The target was 2,3,4,5-tetrahydropyridine-2,6-carboxylate N-succinyltransferase from Pseudomonadota, represented by this sequence: MIVEEGSVISMGVYLGQSTKIYDRETGEVHYGRVPAGSVVVSGNLPSKDGKYSLYCAVIVKKVDAKTRW

The starting binder was an antibody Fv: VH: QVQLQESGPGLVKPSETLSLTCTVSGGSVSVNSWSWIRQPPGKGLEWIGYILNNGRIDYNPSLKSRVTISVDTAKNQFSLNLNSVTAADTAVYYCARLQVFYDSPDNYWVDMDVWGQGTPVTVSS VL: DIVMTQSPLSLPVTPGEPASMSCRSSQSLLNRIGLDLLDWYLQKPGQSPQLLIYLGDVRFSGVSDRFSGSGSGTNFTLKISRVEAEDVGVYYCMQSAQSSLTFGPGTKVDIK

The site combined strand residues, including V39, V41, V58, V60 and K61, with loops carrying S10, M11, R24 and the stretch from K48 to Y52. Numbering runs sequentially along each chain; antibody residues are marked VH or VL, and unmarked residues belong to the target. Every structure and binding outcome here was computed, and none was measured. Each variant was compared with the parent, the best design up to that point.

The first variant, VH S28→A/D111→T, had lower predicted affinity than the starting design. In the parent, VH S28 in CDR-H1 only grazed G50, while VH D111 in CDR-H3 formed a salt bridge with R24. Threonine has no charge to offer an arginine, which makes that mutation the likelier cause, although the pair could not be separated and the variant had no reliable pose.

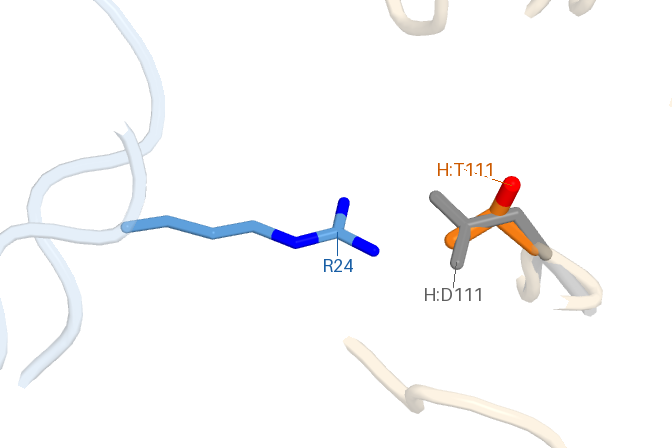
VH D111→T beside R24, with the variant laid onto the parent's pose, the old side chain in gray, the new one in orange and target residues in blue. The close-ups each come from a single predicted structure, whose polar contacts are dashed; a bond that most other predictions lack is treated as absent in the text.

VL L55→F/V58→N was predicted to diminish binding sharply. These CDR-L2 residues had rested against V60 and K61, respectively. A rigid ring may have crowded the first position, and a polar amide may have been a poor match for the lysine's hydrocarbon stem, but the model gave no dependable placement in which to check either idea.

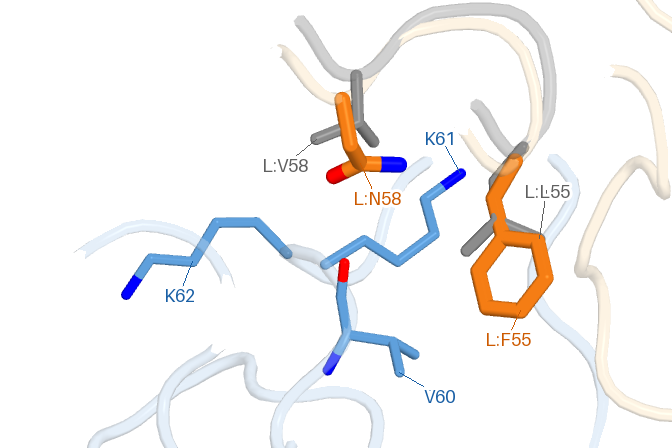
VL L55→F/V58→N with V60, K61 and K62.

With VL L55→S, predicted affinity was lower. Serine gave up the leucine's contact with V60 and merely brushed K61. VL L35 picked up contact with V60 and VH D103 gained hydrogen bonding to S10, but VH F101 lost V60, and VH S104 and P105 lost M11. The leucine's size and nonpolar surface thus seemed to help seat the neighboring CDR-H3 as well.

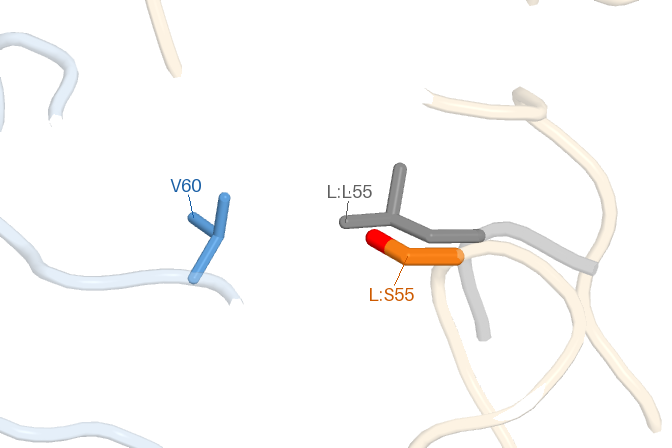
VL L55→S next to V60.

Predicted affinity also fell for VH V31→L/VL D57→E. VH V31 had lain against Y52 and made a backbone hydrogen bond to S53, and VL D57 had paired with K61. Each mutation preserved chemical character while adding a carbon, so reach or shape may have mattered at one or both positions. The variant's binding mode remained uncertain.

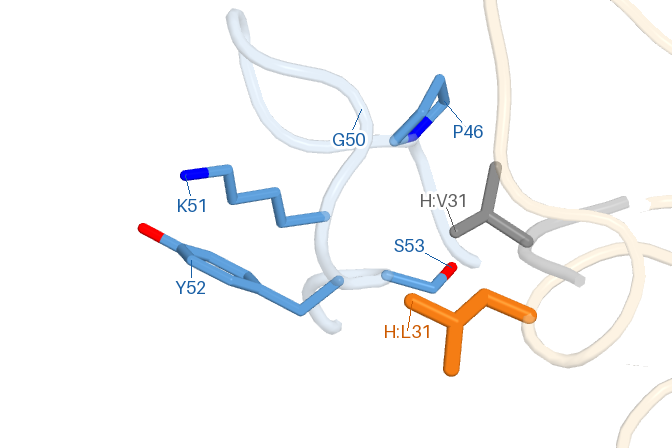
VH V31→L with P46, G50, K51, Y52 and S53.

VL Y54→R gave much lower predicted affinity. This framework tyrosine, just ahead of CDR-L2, had packed against R24, and aromatic rings are good partners for the flat guanidinium group of arginine. The mutation removed the ring and would have brought like charges together, a plausible explanation, though no trustworthy pose emerged.

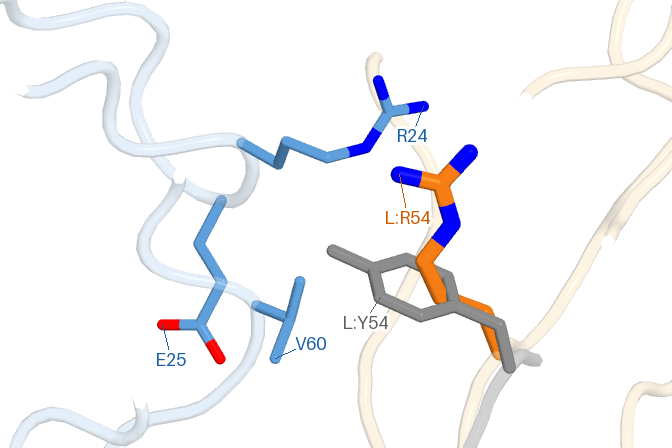
VL Y54→R near R24, E25 and V60.

The double mutation VL L35→I/Y54→H was predicted to diminish binding greatly. VL L35 in CDR-L1 had covered V39, and isoleucine branches closer to the backbone. Histidine offered R24 a smaller, more polar ring than tyrosine. The complex could not be modelled with confidence, and this variant alone could not apportion the loss.

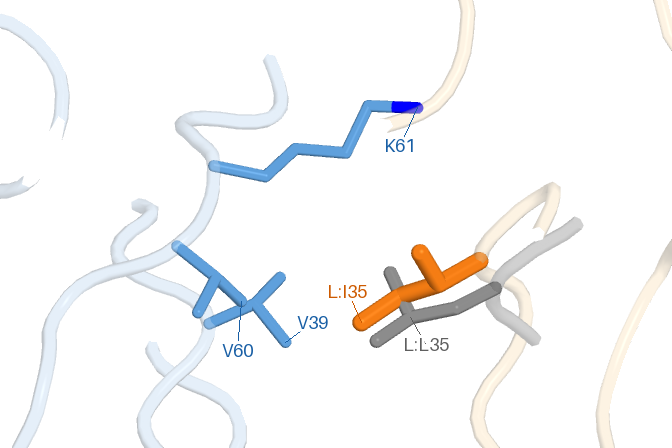
VL L35→I with V39, V60 and K61.

For VL Y54→E, predicted affinity was lower. Glutamate formed a salt bridge with R24 in place of the ring contact, but the bridge from VH D111 disappeared, as did the contacts of VH F101 with V58 and VH P105 with M11. A new hydrogen bond from VH Q99 to R24, and packing of VL I33 against V8 and V39, did not compensate. The new acid appeared to take over an existing charge pairing at the price of the tyrosine's packing.

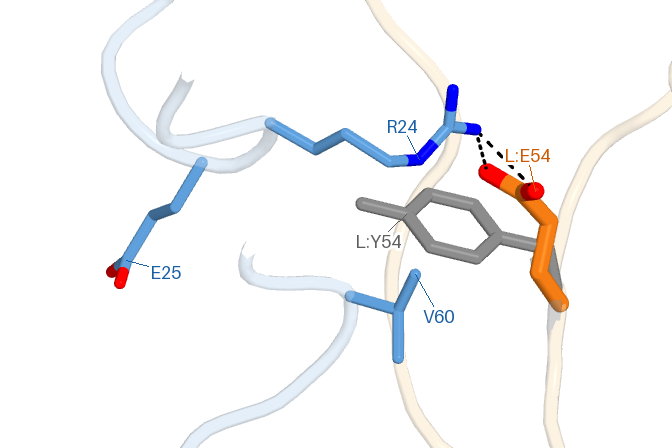
VL Y54→E alongside R24, E25 and V60.

VH F101→Q was predicted to diminish binding. From CDR-H3, the phenylalanine had reached R24, V41, V58 and V60, bridging the arginine and a hydrophobic patch on the strands. A flexible, polar glutamine would be expected to cover those valines poorly, although its placement could not be established.

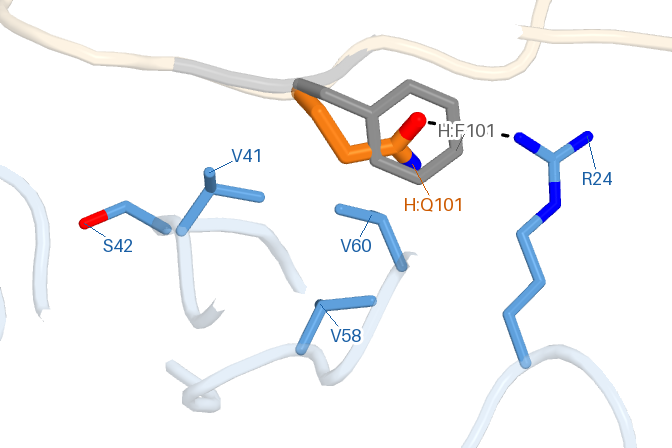
VH F101→Q among R24, V41, S42, V58 and V60.

Predicted affinity dropped steeply with VH D111→R/VL D57→S. The parent's aspartates had formed salt bridges with R24 and K61. One was now reversed in charge and the other neutral, so the variant, which had no convincing pose, presumably lost its electrostatic match to this basic part of the site.

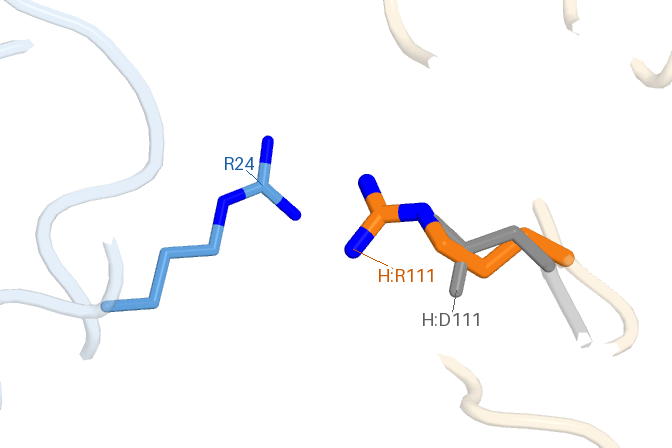
VH D111→R beside R24.

VL F60→Y left predicted affinity about the same, and the parent was retained. Either ring at this CDR-L2 position made only glancing contact with R24, so the extra hydroxyl apparently had little to gain or disturb.

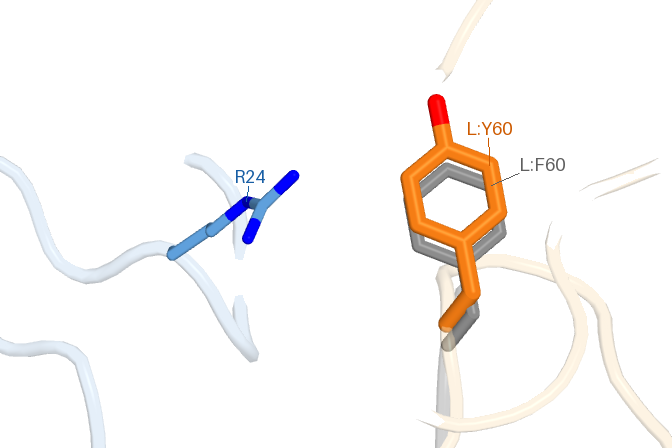
VL F60→Y near R24.

On its own, VL Y54→H gave far lower predicted affinity. The tyrosine's packing against R24 gave way to a complex with no reliable pose. This mutation was therefore sufficient for a loss like that of the earlier double variant, leaving the effect of VL L35→I unknown. With arginine, glutamate and histidine all falling short, the position seemed to need a large aromatic face.

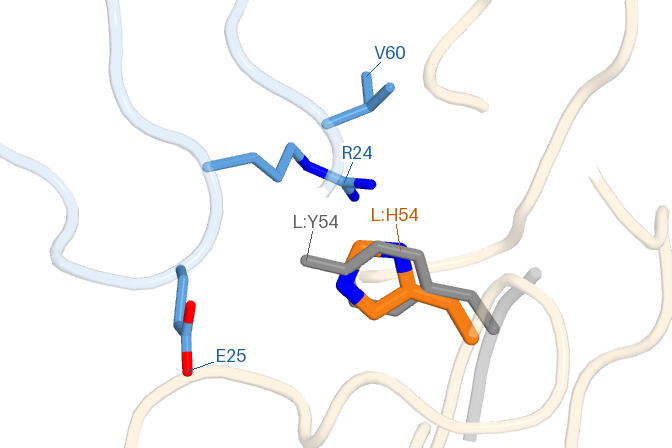
VL Y54→H with R24, E25 and V60.

VH D111→G/VL D57→S was predicted to diminish binding severely. The acids that had paired with R24 and K61 were again removed, and again no dependable pose resulted. Because this variant introduced no positive charge, repulsion was not needed to explain a large loss.

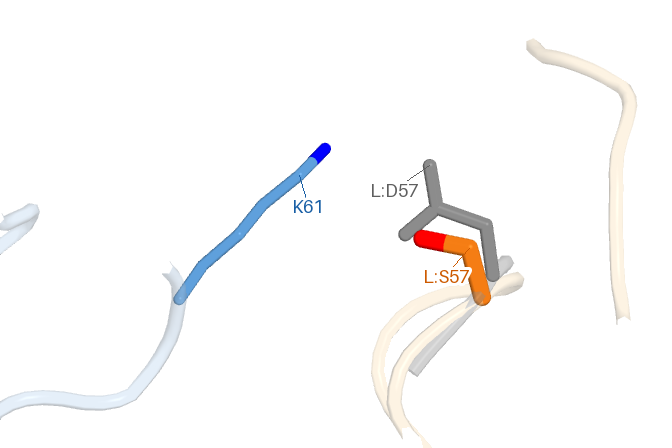
VL D57→S next to K61.

For VH D111→G alone, predicted affinity was lower, though the drop was smaller than for the pair. Glycine could not replace the salt bridge with R24 and may also have loosened CDR-H3; the pose was uncertain. The comparison suggested that VL D57→S had added to the previous loss, and that each aspartate made its own contribution.

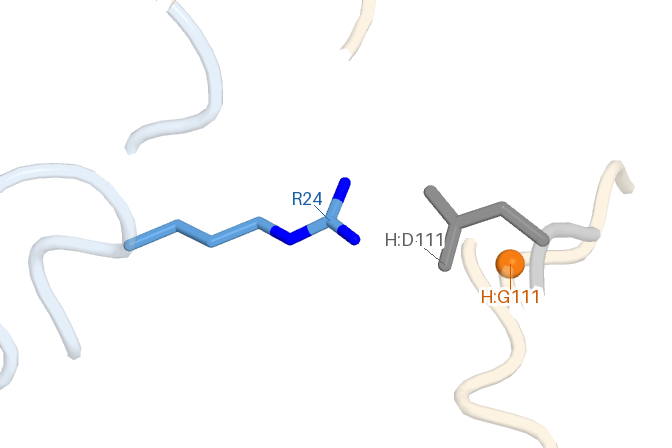
VH D111→G beside R24.

VL I33→D was predicted to boost binding, and the variant became the parent. Isoleucine at this CDR-L1 position had simply leaned against S10. Aspartate kept that contact and added a hydrogen bond to it, while VH D103 gained a backbone hydrogen bond to the same serine. A short hydrogen-bond acceptor appeared to suit this polar loop residue better than a hydrocarbon side chain.

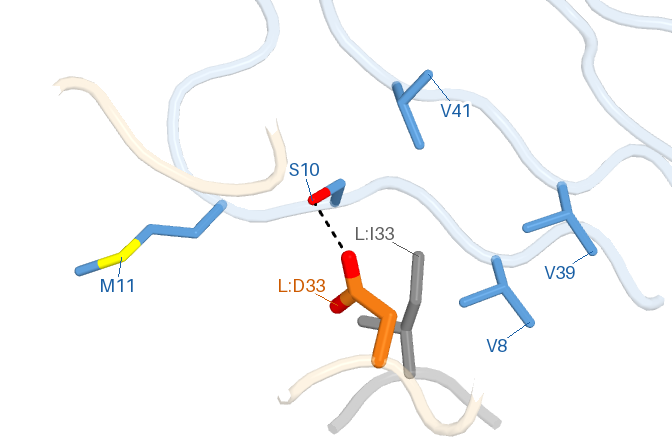
VL I33→D with V8, S10, M11, V39 and V41.

Against this new parent, VH Y102→A had lower predicted affinity. The main-chain hydrogen bond between this CDR-H3 position and S42 survived, but the ring's packing against S42 was lost. Elsewhere, VL D36 and VL D57 gained salt bridges with K66, while VL D57 came close to the like-charged D64. The tyrosine seemed to contribute through its side chain as well as its backbone.

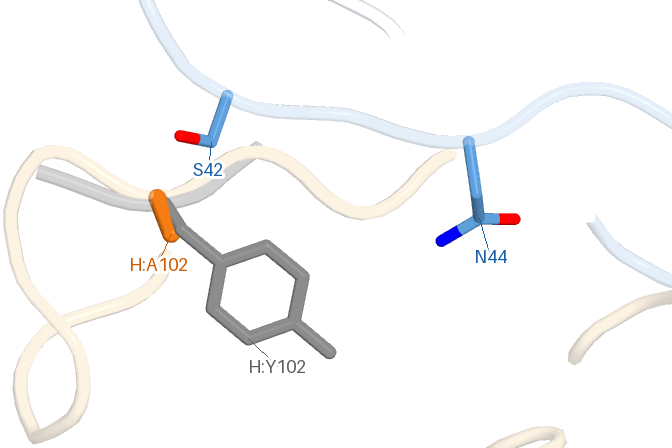
VH Y102→A with S42 and N44.

VH F101→Y made predicted affinity much lower. Tyrosine still touched R24, V41, V58 and V60 and even added a hydrogen bond to R24, so the contacts did not explain the loss. One possibility, consistent with the glutamine result, is that a polar group is costly to bury beside these valines.

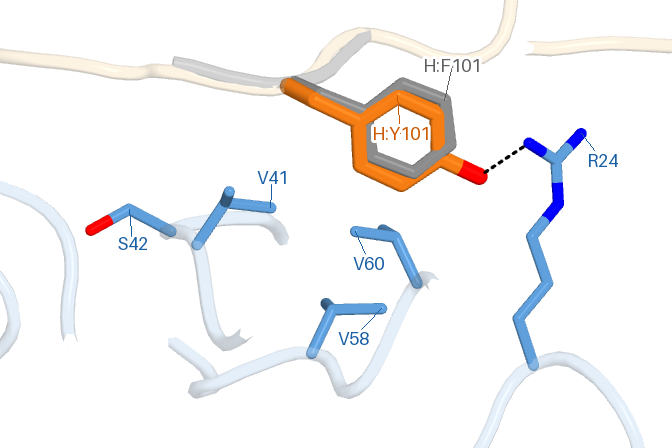
VH F101→Y among R24, V41, S42, V58 and V60.

Predicted affinity was higher with VH S28→F/N32→E, and both mutations were carried forward. In CDR-H1, VH S28 had scarcely reached G50, and VH N32 had no consistent partner. Phenylalanine now lay against D49 and G50, where glycine leaves the backbone accessible to a ring, and glutamate packed against P46. VH V31 lost a contact with K51. The longer side chains probably covered this edge of the site more fully, but neither was tested alone.

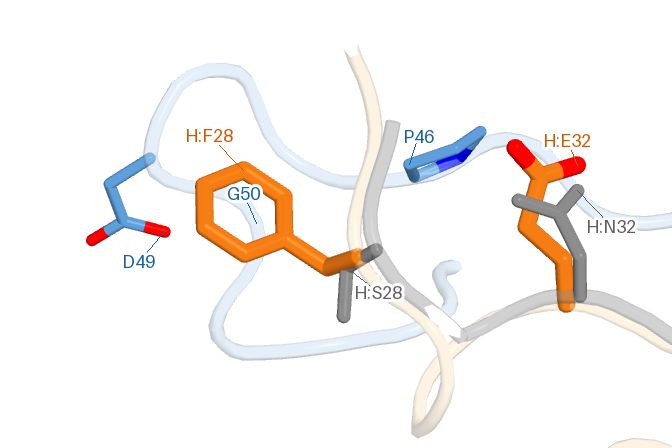
VH S28→F/N32→E with P46, D49 and G50.

VH W109→F was predicted to boost binding further and was kept. The smaller ring preserved this CDR-H3 position's contact with V41. Elsewhere, VL D33 gained contact with V8, and VH D103 lost its backbone hydrogen bond to S10. Phenylalanine may have fitted more easily against the valine, though the contacts offered no decisive explanation.

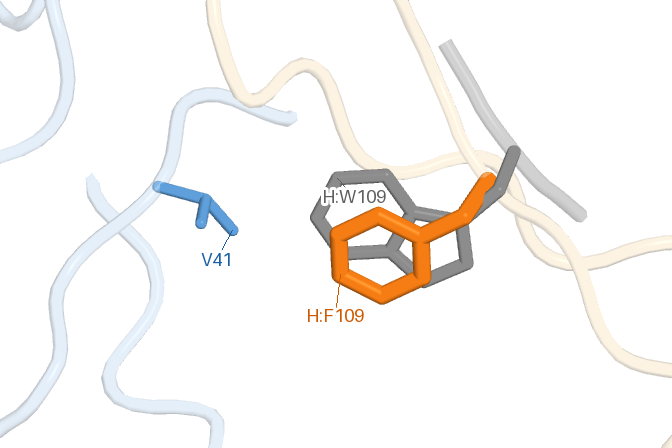
VH W109→F against V41.

The best design overall combined VH S28→F/N32→E/W109→F with VL I33→D. It had a confidently modelled interface and much higher predicted affinity than the starting Fv. Its sequence was: VH: QVQLQESGPGLVKPSETLSLTCTVSGGFVSVESWSWIRQPPGKGLEWIGYILNNGRIDYNPSLKSRVTISVDTAKNQFSLNLNSVTAADTAVYYCARLQVFYDSPDNYFVDMDVWGQGTPVTVSS VL: DIVMTQSPLSLPVTPGEPASMSCRSSQSLLNRDGLDLLDWYLQKPGQSPQLLIYLGDVRFSGVSDRFSGSGSGTNFTLKISRVEAEDVGVYYCMQSAQSSLTFGPGTKVDIK

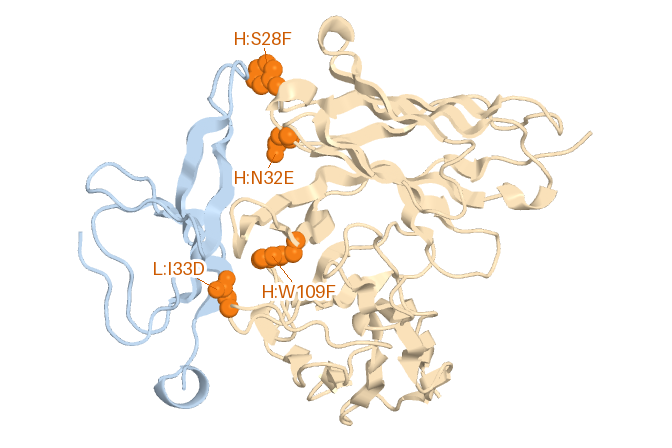
The whole final complex, with the target in pale blue, the binder in pale orange and the side chains that differ from the start as orange spheres.

The predictions favored a nonpolar center over the target's strand valines: phenylalanine at VH 101 against V41, V58 and V60, phenylalanine over tryptophan at VH 109, and leucine at VL 55 against V60. R24 was best served by the ring of VL Y54 together with the charge of VH D111, while VL D57 supplied an acid for K61. Around this center, the models favored VH Y102 against S42, a short hydrogen-bond acceptor at VL 33 for S10, and the combination of VH F28 and E32 by the loop near P46 and G50, although only the phenylalanine remained a clear contact in the final model.

The changes to avoid, according to these predictions, were polar groups at VH 101, a small polar residue at VL 55, loss of the large rings at VL 54 or VH 102, and removal of the acids facing R24 and K61. A new hydrogen bond or salt bridge did not ensure higher predicted affinity, and the favored mutations were those that left the central packing and charge pairs in place.